The starting design is a 93-residue minibinder, mostly helical with a short strand near its N-terminus, and it has no reliably predicted position on its target, a PqqD family protein from Porphyromonas. Nothing here was measured: all structures and effects on binding are a model's predictions.

Target sequence: MRVKDNLSLRKIADEYIMIADVGDHLDYTKAIGLNETAVYLIESVQGKEFDAELWAKLLTERYEVSYEEALADVAKLIDKLREVGILE

Starting binder: QRARYVRDIRLVDLTDFLTELNNKLRENDEDFDPSSIIEAFLEIMRRYLSSESYERMKRDFRSVIEQYDDDEDDEEDIMLIIIKFMIKLKRQQ

Predicted structure:
């Protein structure tokens, strides 16, 4: 799977927002708020193919979490990202 | 120093809200100026909140607006402020 490349990540004060970039302006009908961990994972795979195991491994390397817990959290994140149309 | 894992990997999906906001602005057949955007936002929020919660939200939102540079001609800045505010509201649920 892969993250779509027409997305822009914006940090506004203490919030992270992902918005579709349609040429010279932002498409505000496609805005999603992210926490710090989701941003880390998305940035790790910009322009790359990836799978849930890659993200789970990255979480175990950066955070105090077991691989099994990380994989479950990643599965939920992936399901939501597909639902909102971030993944291709 | 060790980074702490944020257990909840969360998304706040604003697509339905932002679609409703855009539709409201189009109904009025007006330019998307900052005042019209703010009015549409407040009308939508009045539908979703009790009167007490709405008045509190409105005060908080006005305080946020007053803290930013009042370049109210830039509809992009107002929309981003609204999006930021909505993310915080949804996280409080």
């Amino acid at each position: 799977m892969r993250v779509k490349d027409n997305l822009s990540l914006r940090k506004i004060a203490d919030e992270y927002i992902m918005i579709a970039d349609v040429g010279d302006h932002l498409d505000y009908t496609k805005a999603i708020g992210l926490n710090e961990t989701a941003v880390y994972l998305i940035e790790s795979v910009q322009g790359k193919e990836f799978d849930a195991e890659l993200w789970a491994k990255l979480l175990t390397e950066r955070y105090e979490v077991s691989y099994e817990e990380a994989l479950a959290d990643v599965a939920k994140l992936i399901d939501k990202l597909r639902e909102v149309g971030i993944l291709e | 120093q060790r980074a702490r894992y944020v257990r909840d990997i969360r998304l706040v999906d604003l697509t339905d809200f932002l679609t409703e906001l855009n539709n409201k602005l189009r109904e009025n057949d007006e330019d998307f100026d900052p005042s019209s955007i703010i009015e549409a936002f407040l009308e939508i929020m009045r539908r979703y909140l009790s009167s007490e919660s709405y008045e509190r939200m409105k005060r908080d939102f006005r305080s946020v607006i007053e803290q930013y540079d009042d370049d109210e001609d830039d509809e992009e800045d107002i929309m981003l402020i609204i999006i930021k505010f909505m993310i915080k509201l949804k996280r409080q649920q």

Edits always refer to the binder, and target residues are identified as such. The starting design is the first running best.

## Mutant 1

Would R4I+R10K+D13Y+K88R be a stronger or a weaker candidate for binding? Weaker, the model predicts. The edits fall in the N-terminal loop, the strand and helix 4. Neither design settles on the target, so no contacts explain the difference.

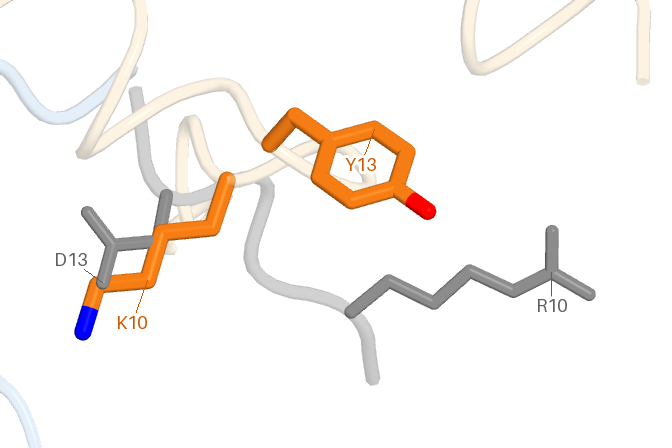
D13Y and R10K, with the old binder overlaid on the new pose, old side chains gray and new ones orange; target residues would be blue, but none is near enough to draw. In every panel, a dashed line is a polar contact in that particular model; some don't hold up in repeat predictions, and the text doesn't count them.

## Mutant 2

Can you work out how Y5E+L80K+I83R affects recognition of the target? Predicted recognition suffers. Charges replace a loop tyrosine and two hydrophobic residues of helix 4, possibly removing useful nonpolar surface, but there is still no dependable pose to confirm this.

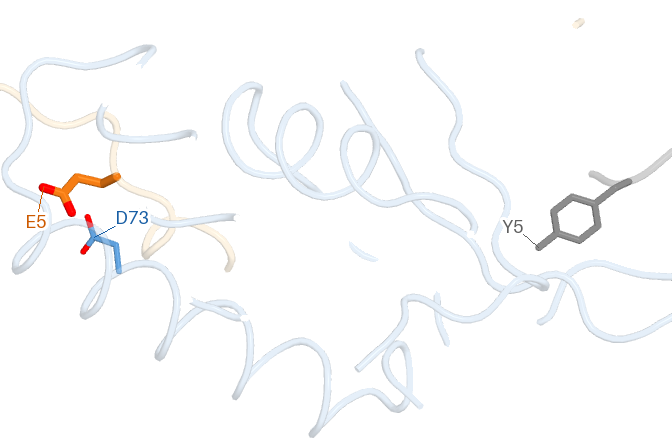
Y5E near target D73, with the old binder overlaid on the new pose.

## Mutant 3

How does R4S+K84R+K88R alter recognition? It improves in the model, and this mutant becomes the running best. A defined pose appears. On helix 4, R84 lies against target I12 and E15 and forms a salt bridge with target D14, while R88 pairs with both target acids. Loop residue S4 grazes target N35.

Arginine's long reach and broad charged tip plausibly suit this acidic patch. K88R was also in mutant 1, however, so it is no guarantee of a pose.

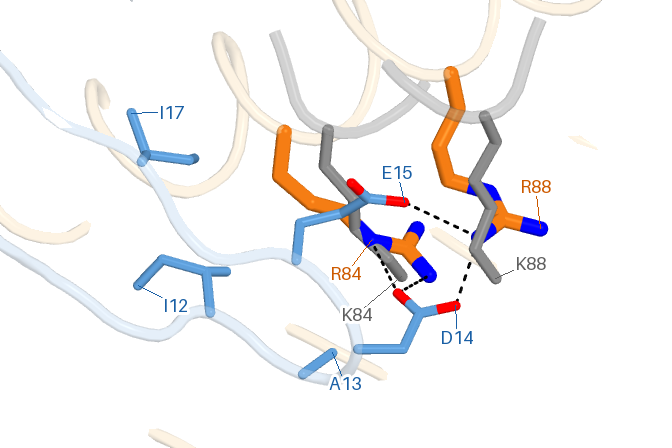
K84R and K88R beside target I12, D14 and E15.

## Mutant 4

Does D8I+L11N+Y68L reduce affinity? Yes, predicted affinity falls. I8 gains contacts with target N35, A38 and L77. But strand residue 11 loses target K30, position 68 on helix 3 lets go of target I12 and A13, and binder R2 loses its salt bridge to target E69. The losses apparently outweigh the gain.

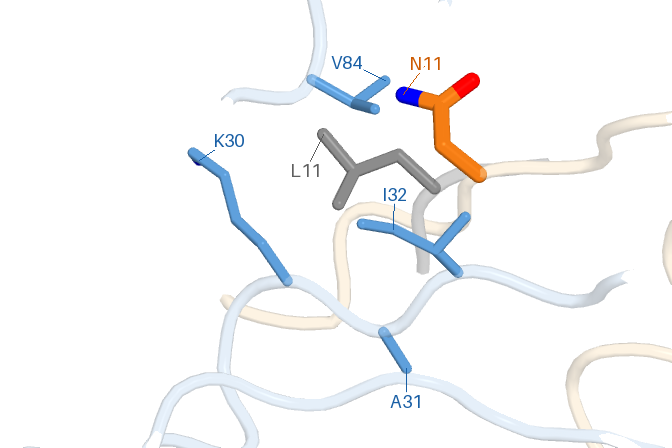
L11N near target K30 and V84.

## Mutant 5

Would Y5A+L11E+V64I make a stronger or a weaker candidate? Much stronger, by prediction, and it becomes the running best. Y5 lay against target T37, L59 and D73; the smaller A5 nestles among target T37, A38 and L77. E11 keeps leucine's contacts with target K30 and V84 and adds a salt bridge to that lysine. On helix 3, I64 meets target A13.

Binder V6 and L14 also gain contacts, with target K80 and Y28 respectively. Closer seating and charge pairing may both help, though no edit is isolated.

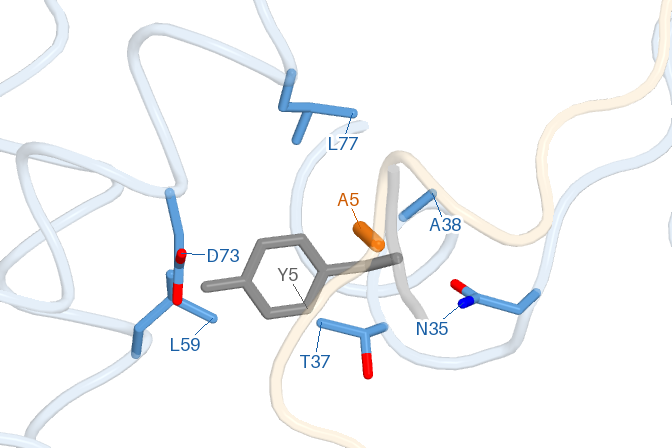
Y5A among target T37, A38, D73 and L77.

## Mutant 6

What would you expect I9K+V12L+I87L to do to recognition? It suffers badly in the prediction, and the defined pose is lost. I9 had rested against target L34 and K80, so a lysine there would bring charge to a nonpolar contact beside another lysine. That is a likely culprit, but the other edits also disturb the interface: V12 bonded through its backbone to target A31, and I87 touched target I17 and G33.

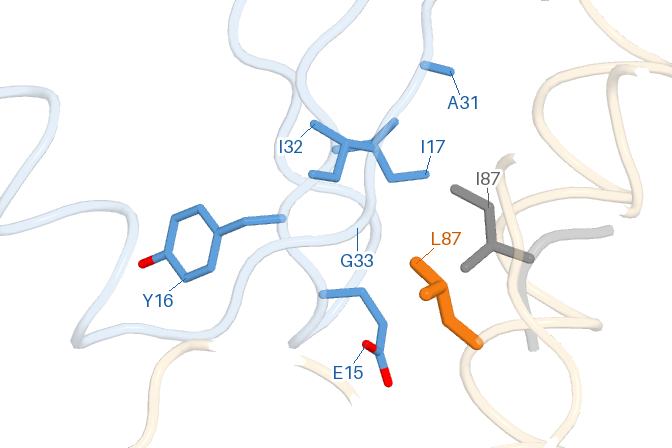
I87L near target I17 and G33.

## Mutant 7

How does E11A+L18F+E76D+I87T change recognition? The model has it worsening sharply. A11 gives up the salt bridge to target K30. On helix 4, the shorter D76 exchanges a salt bridge to target R10 for a hydrogen bond to target Y28, and T87 only brushes target I17. F18, on helix 1, keeps leucine's partners. Losing charge pairs and hydrophobic contact together probably explains the drop.

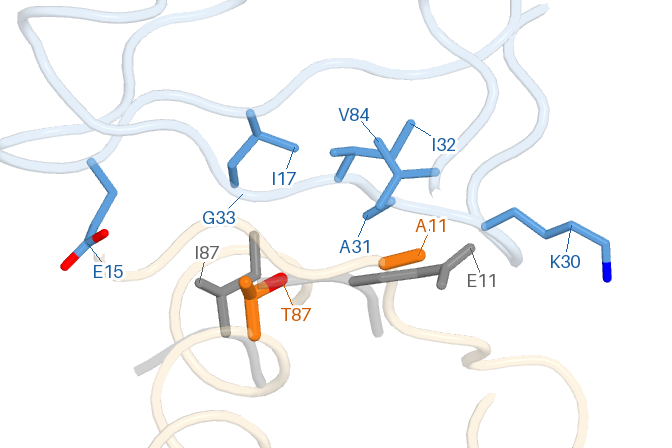
E11A and I87T near target K30, V84 and I17.

## Mutant 8

Does L14F+L18A+E76Q+I81N lower affinity? Yes, predicted affinity drops steeply. Both F14 and A18 lose target Y28, although F14 picks up target K30 and A31. Neutral Q76 keeps only a hydrogen bond to target R10 in place of the salt bridge, while N81, like the isoleucine before it, hardly reaches target I12. Uncovering the target tyrosine and weakening the charge pair are plausible costs.

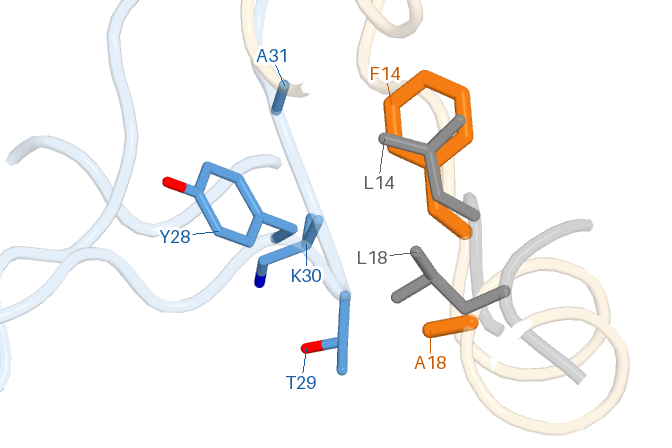
L14F and L18A near target Y28, T29 and K30.

## Mutant 9

Is R2N+D8G+I9V+R10V a stronger or a weaker candidate? Stronger, the model suggests, and it becomes the running best. V9 keeps isoleucine's contacts with target L34 and K80 and adds target L81 and V84, perhaps because it seats more deeply. V10 retains the backbone hydrogen bond to target G33, and valine favors strand geometry. G8 touches target N35 more lightly than aspartate did, and N2 skims target Y63.

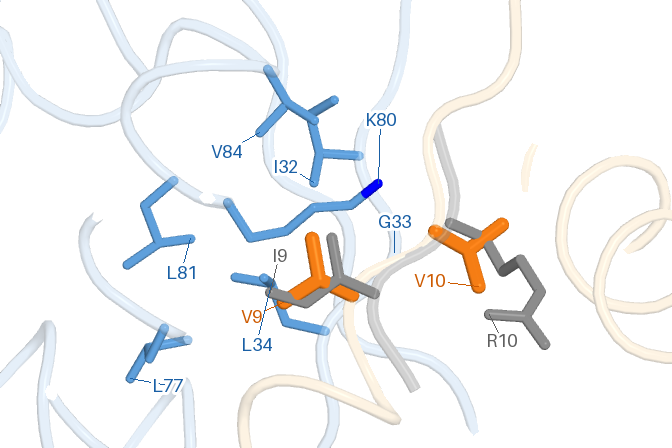
I9V and R10V near target G33, L34, L81 and V84.

## Mutant 10

Can you tell how A3K+V6S+Y68E affects recognition? Predicted recognition is essentially the same, so the running best stays. K3 bonds to target T37 through the backbone, and S6 trades some nonpolar contact for hydrogen bonds, notably to target D73. E68 loses tyrosine's hold on target K11 and I12. Gains and losses seem to cancel.

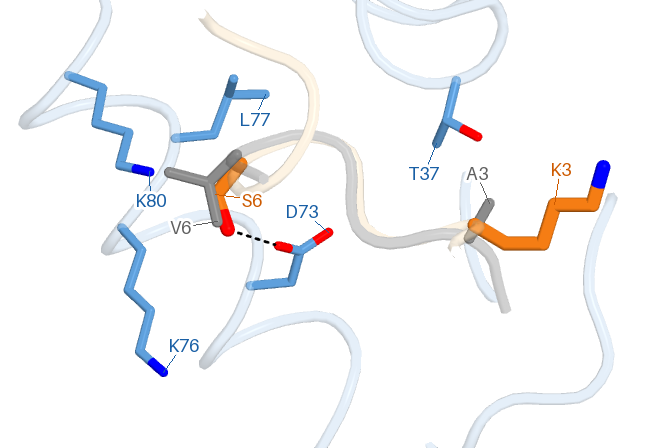
V6S and A3K near target T37, D73 and K76.

## Mutant 11

How does N2Q+Y68V+I87V alter recognition? It is about unchanged in the model, and the edits are not kept. Q2 gains a backbone hydrogen bond to target T37, V68 leaves the interface, and V87 keeps target I17 while losing target E15 and G33. Y68 has again been replaced without a net cost, suggesting that it is dispensable.

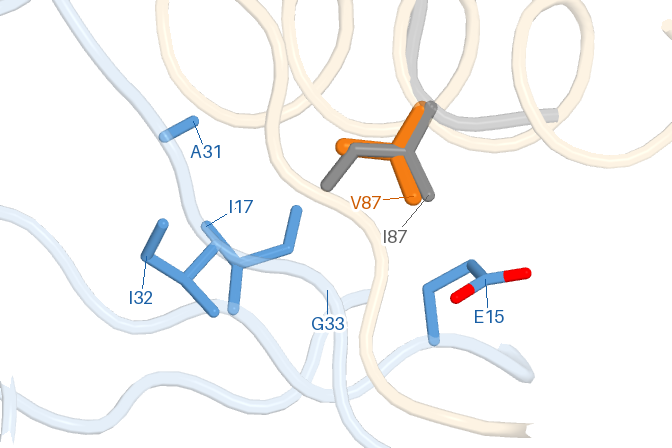
I87V near target E15, I17 and G33.

## Mutant 12

Does V6I+L18I+R84I reduce affinity? Yes, it is predicted to fall. I6 keeps valine's partners, while I18 loses target T29. I84 still lies against target I12 and E15 but cannot form a salt bridge with target D14, and binder R88 also loses some contact there. This suggests that position 84 supplies useful charge as well as bulk.

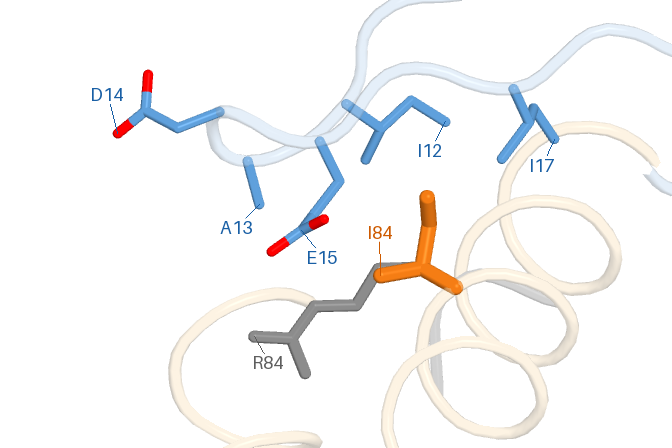
R84I beside target I12, D14 and E15.

## Mutant 13

Would V9T+L18F+Y68E+I83T bind more strongly or more weakly? More weakly, by prediction. Threonine resembles valine in shape, yet T9 loses target L81 and V84, probably because its hydroxyl suits that greasy site poorly. T83 on helix 4 loses target Y28, F18 loses target T29, and E68 finds no lasting partner.

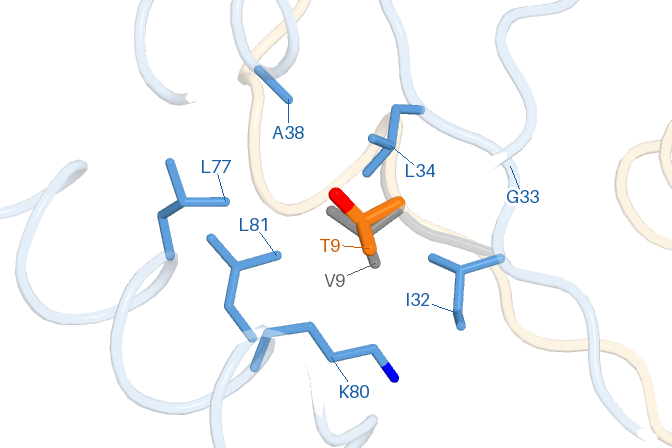
V9T near target L34, K80 and L81.

## Mutant 14

What might A5F+E11D+E76L+R88F do to recognition? It suffers in the model. F5 takes up much the same position as the earlier tyrosine, toward target L59 and D73 and away from target A38 and L77. The other edits remove salt bridges to target K30, R10, D14 and E15. D11 keeps its charge yet loses target K30, which suggests that glutamate's extra length matters.

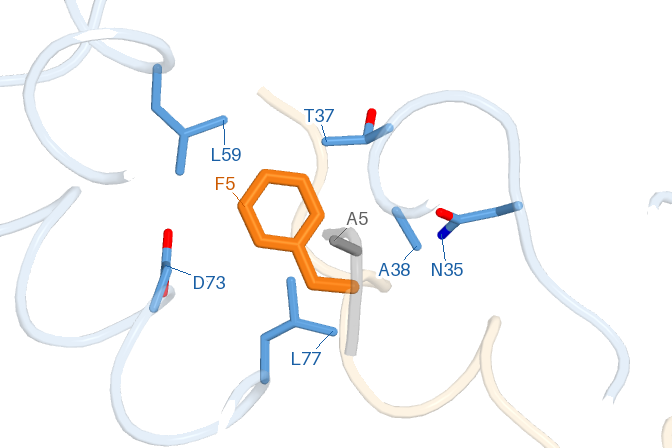
A5F among target T37, L59, D73 and L77.

## Mutant 15

How does G8H+L14K+I83Y change recognition? Predicted recognition worsens greatly, and no reliable pose remains. G8 lay along target G33 to N35, L14 against target Y28 and T29, and I83 against target I17 and Y28. Crowding from the rings or the new charge could be responsible, but the contacts cannot say which.

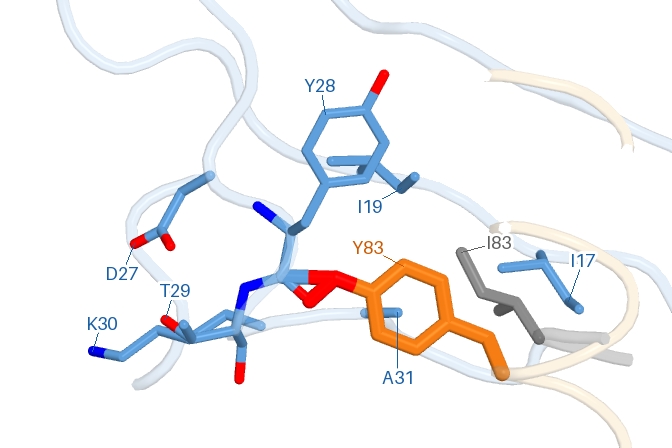
I83Y near target I17, I19 and Y28.

## Mutant 16

Does V12M+L14F+M79R lower affinity? Yes, modelled affinity decreases. M12 keeps the backbone bond to target A31, and R79 on helix 4 still touches target Y28. As in mutant 8, F14 leaves that tyrosine for target K30 and A31. Leucine may fit better, though the contact changes are modest and settle little.

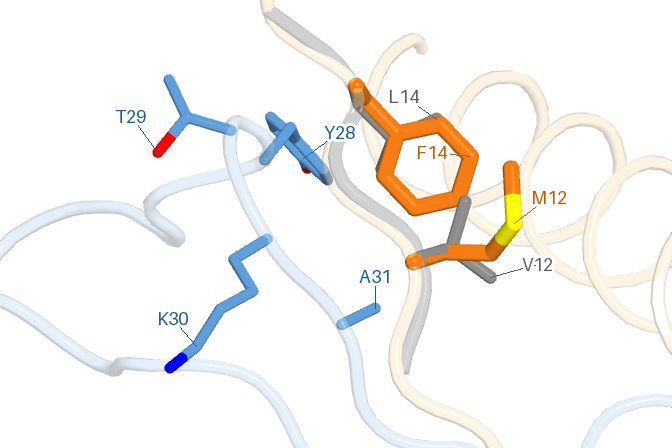
L14F and V12M near target Y28, K30 and A31.

## Mutant 17

Would V6S+E11L+F32P be a stronger or a weaker candidate? Far weaker, the model predicts. The pose shifts: L11 abandons target K30 for a site including target L34 and L77, and S6 leaves target K76, L77 and K80. Loop position 32 has no lasting target contact before or after, though proline could alter the fold. V6S was tolerated in mutant 10, so suspicion falls on the lost salt bridge or the proline.

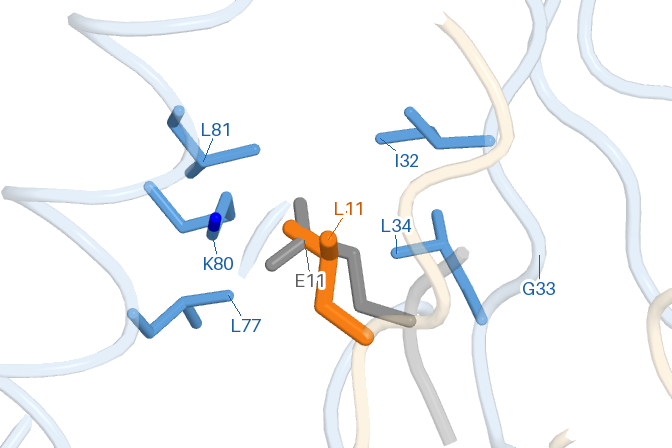
E11L near target I32, L34 and L77, with the old binder overlaid on the new pose.

## What this target favors

The best design overall is mutant 9, which carries R2N+R4S+Y5A+D8G+I9V+R10V+L11E+V64I+K84R+K88R. It has a confidently modelled interface and is predicted to bind far better than the start.

Final binder: QNASAVRGVVEVDLTDFLTELNNKLRENDEDFDPSSIIEAFLEIMRRYLSSESYERMKRDFRSIIEQYDDDEDDEEDIMLIIIRFMIRLKRQQ

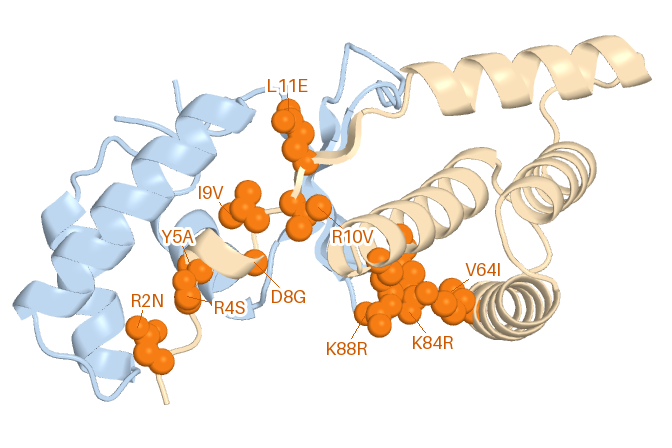
The final complex, with the target pale blue, the binder pale orange and side chains that differ from the start shown as orange spheres.

The predictions favor a binder whose V10, V12 and L14 pair through the backbone with target G33, A31 and T29. Just before this strand, compact nonpolar residues suit the target's helices: alanine at 5 by target A38 and L77, and valine at 9 by target L34, L81 and V84. Binder L14, L18, M79 and I83 gather around target Y28, while I83 and I87 cover target I17.

Around these contacts, the model favors long, complementary charges: glutamate at 11 for target K30, glutamate at 76 for target R10, and arginines at 84 and 88, joined by binder R91, for the acidic patch of target D14 and E15. Positions 2, 3 and 68 appear more forgiving.

Since every mutant combined edits, the cautions are inferences. The predictions argue against aromatic rings at 5, 14 and 18, polar or charged residues at 9 and 83, and shortening or neutralizing the side chains that form salt bridges.